Substitutions in a nanobody directed at a Vagococcus PduM family protein

A helical phenylalanine, with isoleucine, leucine, proline and a second phenylalanine following it in sequence, marks the site considered here on a PduM family microcompartment protein from Vagococcus. The binder is a nanobody (VHH). All structures and binding outcomes below are computed, and none has been measured in the laboratory.

Target sequence: MDEEKLVQLIKEKLIARETAKTVFSYQHYGQINASPDSSIFKNYRRVEFNGVSIQLMNDLYRCEKTPWIDWILTGISYQTVFYFEINQFILPFIPWKMLTGWPINFIISTCEVHAFQESMITRSMIVGLLESSYLVKLNHQKITGEALELIKRKKIQVIERSNQSCIWEK

Starting nanobody: QLQLVESGGGLVQAGGSLRLSCTASGSTNAMGWFRQGPGKEREFVAYIIVSDGTTYYADSVKGRFTISRDNAKNTLYLQMNSLKSEDTAVYYCAAVPSTPRGTPVWGKGTRVTVSS

Computed backbone of the complex, before any changes:
Amino acid sequence: MDEEKLVQLIKEKLIARETAKTVFSYQHYGQINASPDSSIFKNYRRVEFNGVSIQLMNDLYRCEKTPWIDWILTGISYQTVFYFEINQFILPFIPWKMLTGWPINFIISTCEVHAFQESMITRSMIVGLLESSYLVKLNHQKITGEALELIKRKKIQVIERSNQSCIWEK
Amino acid sequence: QLQLVESGGGLVQAGGSLRLSCTASGSTNAMGWFRQGPGKEREFVAYIIVSDGTTYYADSVKGRFTISRDNAKNTLYLQMNSLKSEDTAVYYCAAVPSTPRGTPVWGKGTRVTVSS
């Protein structure tokens, strides 16, 4: 195989890895004391967890020293794109800093969840969101009339949450 | 608006069982149990989604505790088996009301003491 053919093969493998996705069920978290192998981050750009629990959110926010938490944090440091599938009614127990600032994409029924730190939610913040996304807002945040119009057009579901931190966030 | 009243706490020997109850004054989307032991932070115990019955448990209680709900009575239960001294805590009921502003509401708590 000549050098030009080898370079092309390497490029194809890199492109395949950039679009590759793997899925884990969180149900295995407590059944296995060992994490998945870190080679996952070399082969898959995207990692999804289904069935994410309240316990996982607490442990991750606290950066507990467990194999699974260490593995997730390692993936974040390698810029792996994480997707956590959650039930809508556990949203009050997700730390606000994680929801708005951590490199984790939350999903409800295949729809992305978005939250913003800004006190005013403007049209420019909404324009890039996918149809049927969820927008989580605090009671004190205001939404401009232009943003409200776009939210309605995109069928974005607004979920209100109190100003209060979740129960383990001080 | 939504009120939660816990009951069923008490003193129990290690290895024993106890059942906690929490009655909600109105409709809820989700309910759960949290606890705070002496000198510790409040921690998650168990949670149930009302619409589909999905349950969540803390790792420390899996296999020992069972959360359930009587939909007709808006009453949440926590069956606690194989109790250990580290289960000693005030247990708090929490619920997400069915209203559009689904901020969790908390009960006053019920004390559980596990003697060794």

Numbering is sequential along each chain and follows no antibody scheme. Each variant is built from, and compared with, the best design so far, called the incumbent.

When Pro104Ser is introduced, the predicted complex is weaker, and the starting design remains the incumbent. Pro104, in the nanobody's CDR3, rests against target Pro92, whereas the serine variant cannot be placed reliably on the target. Serine is polar and more flexible, so it may give up both a nonpolar contact and some restraint on the loop.

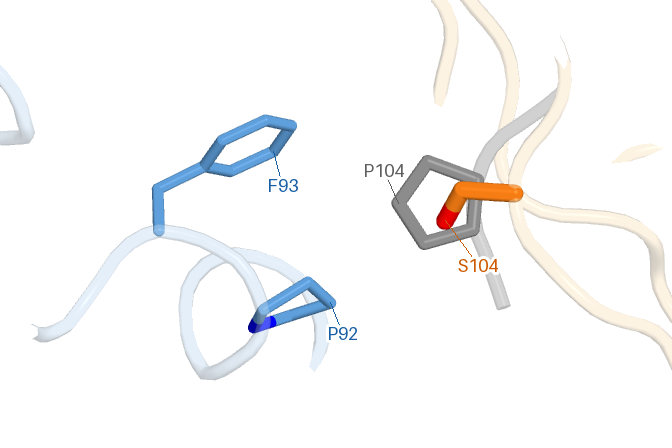
Pro104Ser laid onto the incumbent's pose near target Pro92 and Phe93, with the old side chain gray, the new one orange and target residues blue. These views use one predicted model apiece and draw its polar contacts as dashes; some don't hold up in repeat predictions, and the text doesn't count them.

According to the structural model, Asn29Ile greatly decreases binding, and it is dropped. Asn29 in CDR1 lies against target Phe89, the helical phenylalanine, but with isoleucine no dependable binding mode emerges. A hydrophobic residue might seem a natural partner for that ring, yet branching close to the backbone may suit this loop poorly.

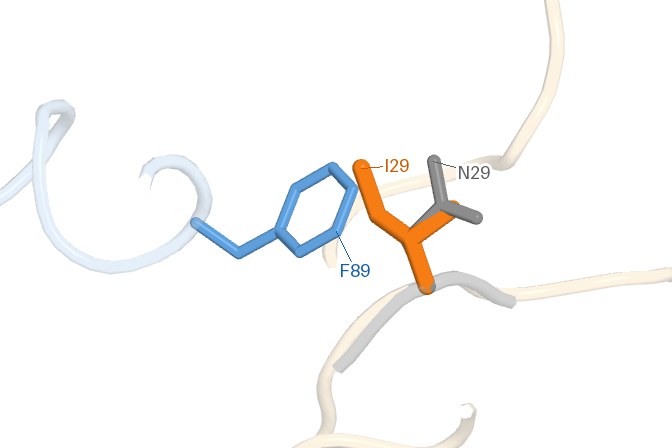
Asn29Ile laid onto the incumbent's pose beside target Phe89.

With Val96Trp, the modelled complex seems far more loosely bound, so valine stays. Val96, near the start of CDR3, only grazes target Phe89, and the tryptophan variant has no well-defined position on the target. Light contact need not mean spare room, and the indole is probably too large.

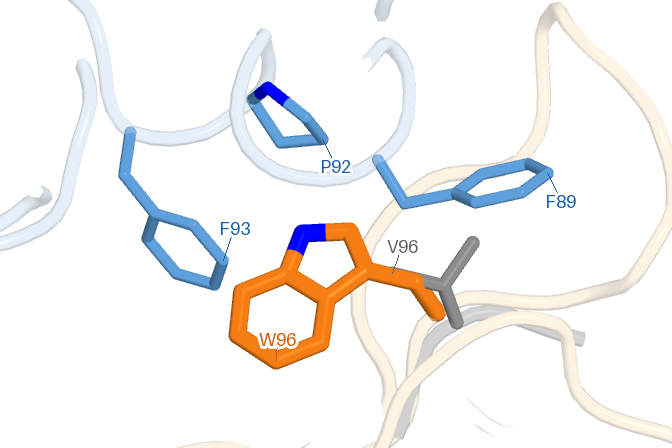
Val96Trp laid onto the incumbent's pose near target Phe89, Pro92 and Phe93.

When Ala30Ile is introduced into the incumbent, predicted binding is sharply weakened, and the substitution is set aside. Ala30 in CDR1 also just brushes target Phe89, and enlarging it leaves the nanobody's placement uncertain. Isoleucine may crowd either the target ring or the binder's own neighbouring loops.

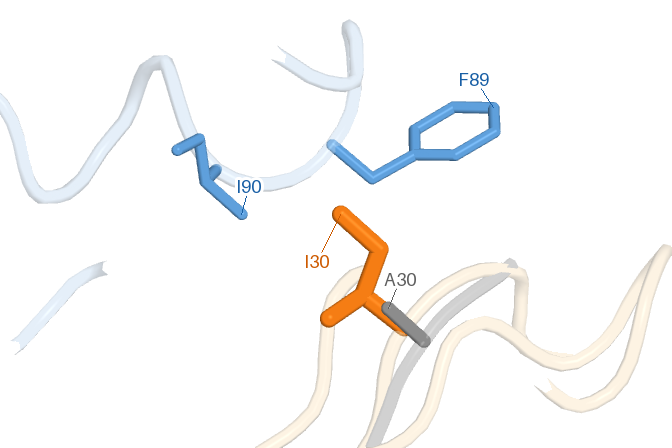
Ala30Ile laid onto the incumbent's pose near target Phe89 and Ile90.

When Tyr47Ser is introduced, the computed complex is much weaker, and tyrosine is retained. At the start of CDR2, Tyr47 lies against target Ile54, Ile90 and Phe93 and hydrogen-bonds to the backbone of target Phe89. The variant yields no reliable arrangement. Serine keeps a hydroxyl but presumably lacks the reach for that bond and the bulk to cover the hydrophobic patch.

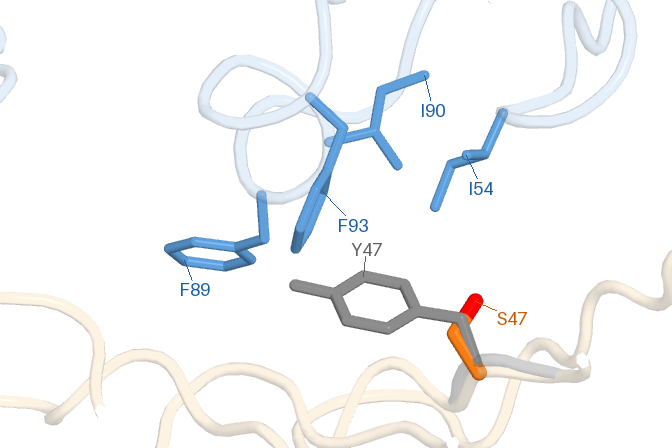
Tyr47Ser laid onto the incumbent's pose among target Ile54, Phe89, Ile90 and Phe93.

According to the model, Tyr56His strongly decreases binding, and it is not kept. Tyr56, on the strand leaving CDR2, contacts target Ser53 and Ile90, while the histidine variant finds no convincing fit. The smaller, more polar ring may be a poor replacement for tyrosine's broad packing surface.

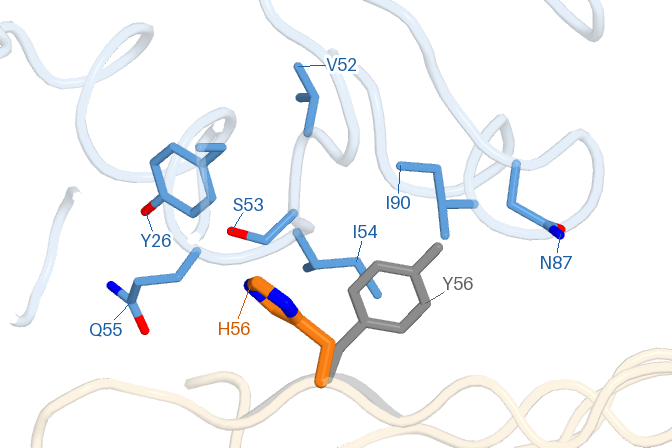
Tyr56His laid onto the incumbent's pose, with target residues including Ser53, Ile54, Asn87 and Ile90.

With Arg101Val, the modelled complex seems more tightly bound, and this variant becomes the incumbent. Arg101 in CDR3 forms a salt bridge with target Glu160, which valine trades for packing against target Phe89. Elsewhere, binder Tyr47 gains packing against the same ring, and binder Pro104 and Trp106 reach target Phe93. Surface salt bridges compete with water and often contribute little, so closer nonpolar packing plausibly outweighs the lost charge pair.

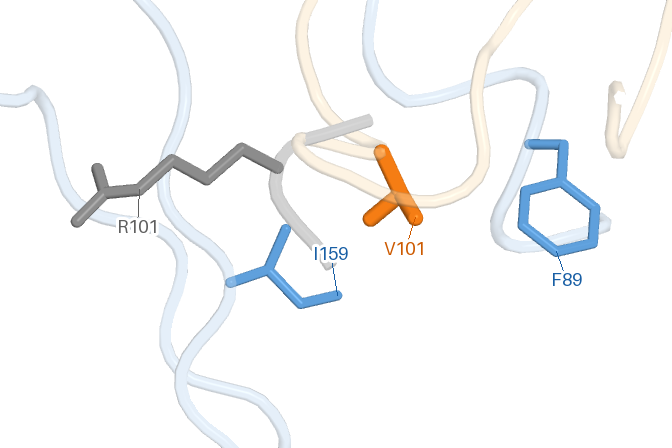
Arg101Val near target Phe89 and Ile159, with the previous binder laid onto the new pose.

When Gly102Phe is introduced into the incumbent, predicted binding is essentially unchanged, and the substitution is not carried forward. Gly102 in CDR3 only skims target Pro92, Ile159, Glu160 and Arg161. Phenylalanine meets target Gln88, Phe89 and Ile159, and its backbone hydrogen-bonds with target Glu160 and Ser162. However, binder Ala30, Tyr47 and Val101 all lose packing against target Phe89, suggesting that the large ring displaces about as much as it adds.

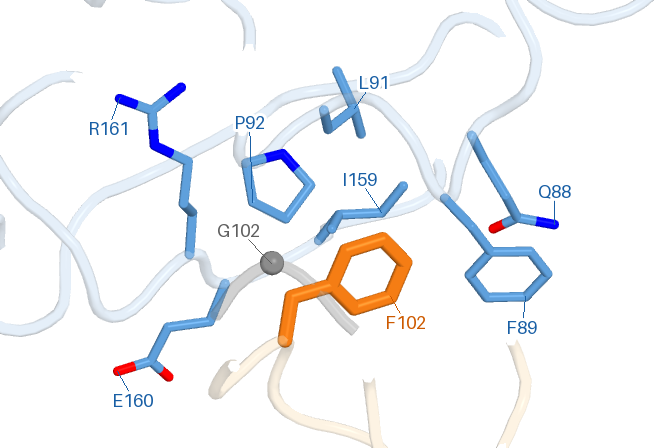
Gly102Phe with target residues including Gln88, Phe89, Ile159 and Glu160.

When Ile49Pro is introduced, the predicted complex is far weaker, and the incumbent stands. Ile49 in CDR2 sits against target Asn87 and Phe89, but the proline variant has no trustworthy placement. Proline removes an amide hydrogen and restricts the backbone, so it may distort the strand as well as forfeit the contact.

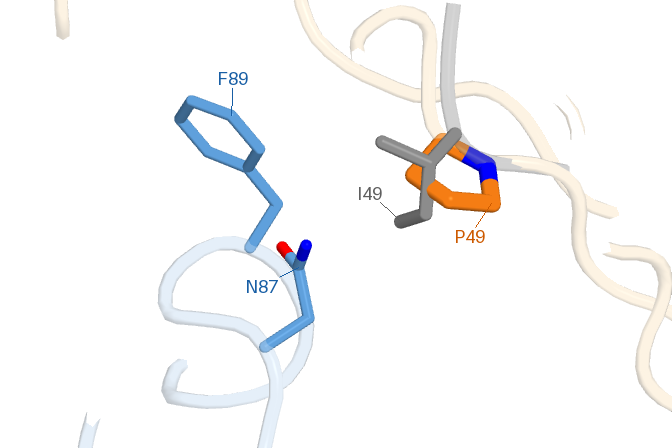
Ile49Pro laid onto the incumbent's pose beside target Asn87 and Phe89.

According to the structural model, Tyr47Thr greatly decreases binding, and it is rejected. Binder Tyr47 now touches target Ile54, Phe89, Ile90 and Phe93 while keeping its hydrogen bond to the target backbone. With threonine the binding mode is unresolved, and its extra methyl group relative to serine appears to be no substitute for a ring.

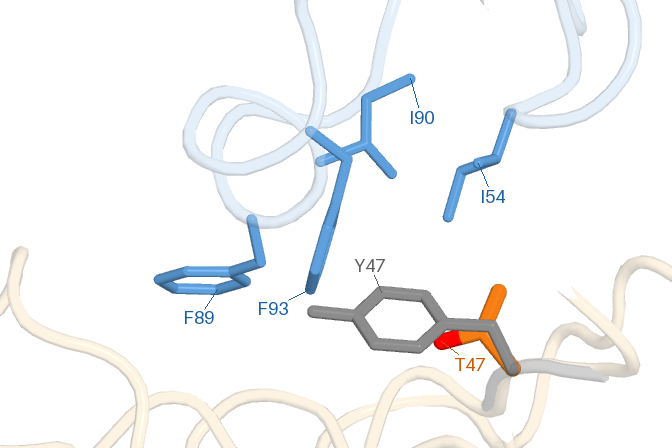
Tyr47Thr laid onto the incumbent's pose among target Ile54, Phe89, Ile90 and Phe93.

With Tyr47Arg/Tyr56Phe, the modelled complex seems much more loosely bound, and neither substitution is kept. In the incumbent, Tyr47 covers the hydrophobic patch and Tyr56 leans on target Ser53, whereas the variant cannot be positioned with any certainty. Placing a charge against nonpolar residues is a likely cost, but it cannot be separated from the loss of the hydroxyl at binder position 56.

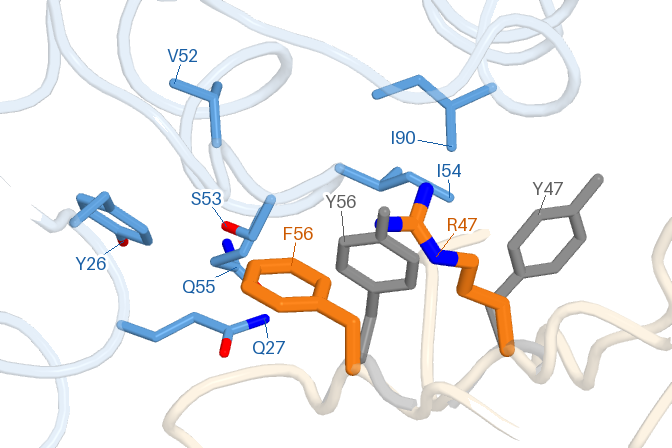
Tyr47Arg/Tyr56Phe laid onto the incumbent's pose, with target residues including Ser53, Ile54, Gln55 and Ile90.

When Tyr56Val is introduced into the incumbent, computed binding is severely weakened, so tyrosine stays. Binder Tyr56 reaches target Ser53, and the valine variant gives no credible complex. Together with the histidine result, this suggests that the position needs tyrosine's size or reach, and that hydrophobicity alone is insufficient.

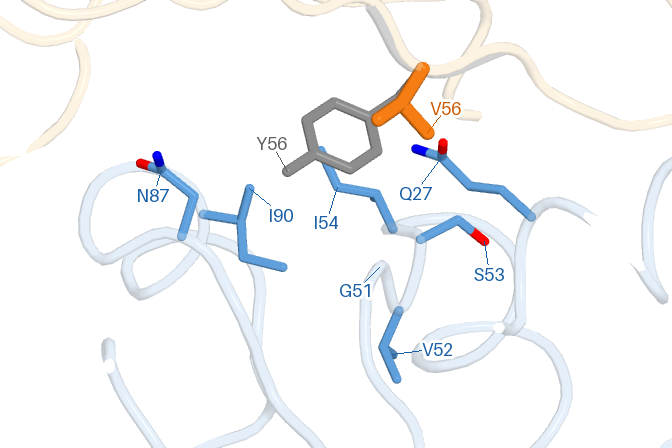
Tyr56Val laid onto the incumbent's pose, with target residues including Val52, Ser53, Ile54 and Ile90.

When Val96Tyr is introduced, the predicted complex is much weaker, and the variant is discarded. Binder Val96 makes only glancing contact with target Phe89 and Pro92, and with tyrosine the interface geometry is uncertain. As with tryptophan, the simplest inference is that an aromatic side chain overfills the base of CDR3.

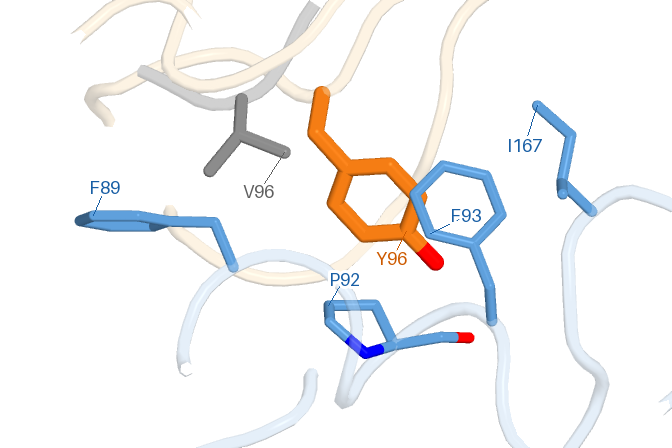
Val96Tyr with target Phe89, Pro92, Phe93 and Ile167.

According to the model, Tyr47Asn sharply decreases binding, leaving the incumbent in place. Where binder Tyr47 both covers the hydrophobic patch and bonds to the backbone of target Phe89, asparagine supports no settled arrangement. Its amide can form hydrogen bonds, but like serine and threonine it is probably too short and too polar for this surface.

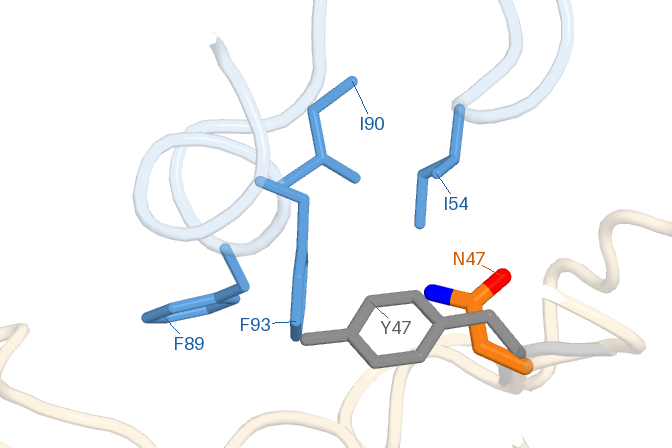
Tyr47Asn laid onto the incumbent's pose among target Ile54, Phe89, Ile90 and Phe93.

With Thr103Asn/Pro104Ala, the modelled complex seems more tightly bound, and both substitutions join Arg101Val in the incumbent. Binder Asn103 preserves threonine's packing against target Ser162 and its hydrogen bond to that residue's backbone, and it adds a bond to the serine side chain. Binder Ala104 keeps proline's contact with target Phe93 but not with target Pro92. Elsewhere, binder Phe34 gains target Ile54, binder Ala30 and Tyr47 lose packing against target Phe89, and binder Asp59 no longer lies close to the like-charged target Asp59. The added hydrogen bond and reduced repulsion may both help, though neither substitution can be credited alone.

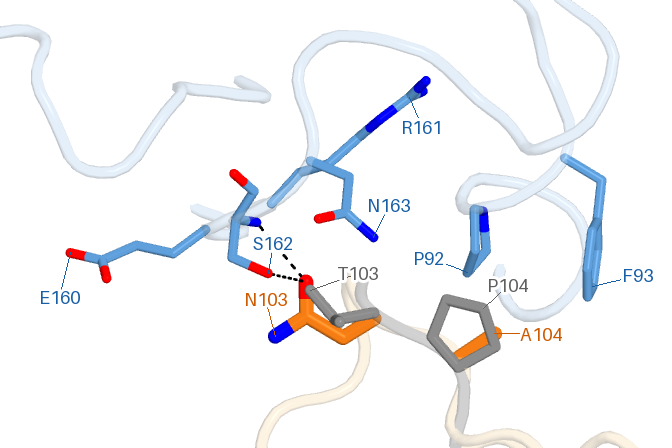
Thr103Asn/Pro104Ala with target residues including Pro92, Phe93 and Ser162.

When Asn29Val/Asn103His is introduced into the incumbent, predicted binding is greatly weakened, and both asparagines are retained. Binder Val29 contacts target Phe89, as asparagine does. Binder His103 still touches target Ser162 but loses the hydrogen bonds to it. That loss is the visible difference, yet valine is branched like the isoleucine that fares badly at position 29, so either substitution or both may be responsible.

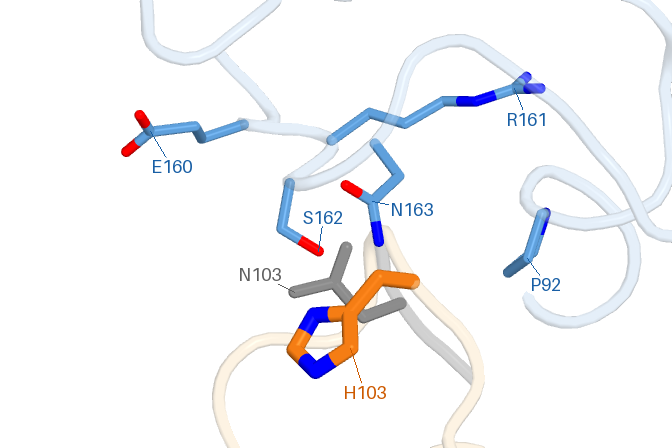
Asn103His with target residues including Glu160, Arg161, Ser162 and Asn163.

When Gly102Leu is introduced, the predicted complex is tighter, and this variant becomes the incumbent. In place of glycine's marginal contacts, leucine nestles among target Phe89, Leu91, Pro92 and Ile159. Its backbone pairs with the backbones of target Glu160 and Ser162 and also bonds to the serine side chain. Binder Val101 shifts from target Phe89 to target Glu160 and Ser162, and binder Asn103 loses its bond to the target backbone. Phenylalanine at this position makes the same hydrogen bonds without a net gain, so leucine's fit against target Leu91 and Pro92 may be the difference, although the two variants also differ at binder positions 103 and 104.

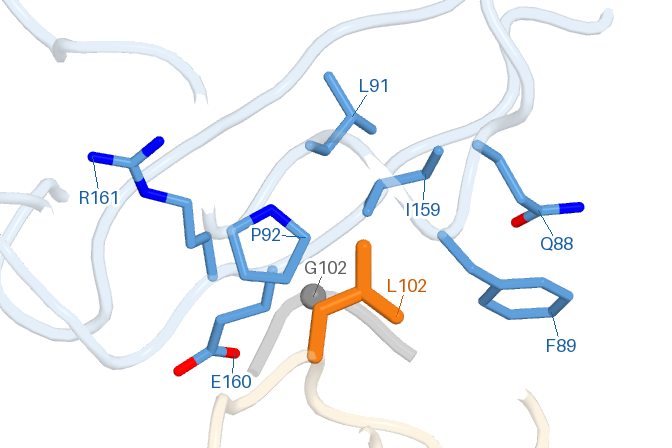
Gly102Leu with target residues including Phe89, Leu91, Pro92, Ile159 and Glu160.

The best design overall carries Arg101Val/Gly102Leu/Thr103Asn/Pro104Ala. It is predicted to bind far better than the starting nanobody, and its interface is modelled with confidence.

Final nanobody: QLQLVESGGGLVQAGGSLRLSCTASGSTNAMGWFRQGPGKEREFVAYIIVSDGTTYYADSVKGRFTISRDNAKNTLYLQMNSLKSEDTAVYYCAAVPSTPVLNAVWGKGTRVTVSS

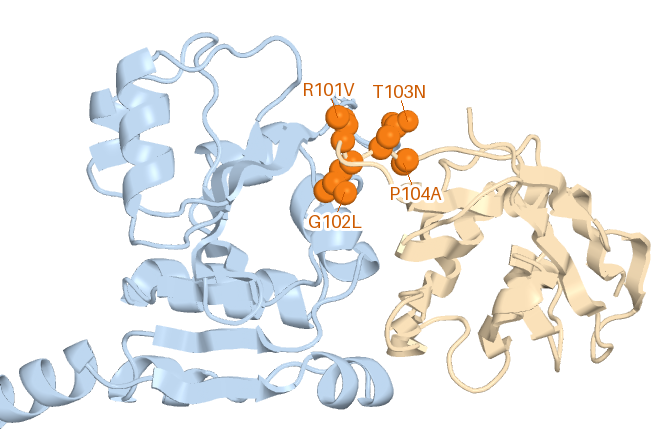
The whole final complex, with the target pale blue, the binder pale orange and the side chains that differ from the start as orange spheres.

The predictions favor a binder that covers the hydrophobic surface formed by target Ile54 and Phe89 through Phe93 while hydrogen-bonding along target Glu160 and Ser162. In and around CDR2, they favor tyrosine at position 47, for its ring and hydroxyl, along with isoleucine at 49 and tyrosine at 56. In CDR3, they favor valine over arginine at 101, leucine at 102, and a hydrogen-bonding asparagine at 103 paired with alanine at 104. Binder Phe34, Phe44 and Trp106 extend the nonpolar contact, and binder Glu41 forms a salt bridge with target Arg62, although no variant tests these positions.

The predictions disfavor short polar residues at binder position 47, proline at 49, histidine or valine at 56, isoleucine in place of Asn29, and serine in place of Pro104. They also disfavor added bulk at binder Ala30 and Val96, where small side chains appear to suit the space around target Phe89.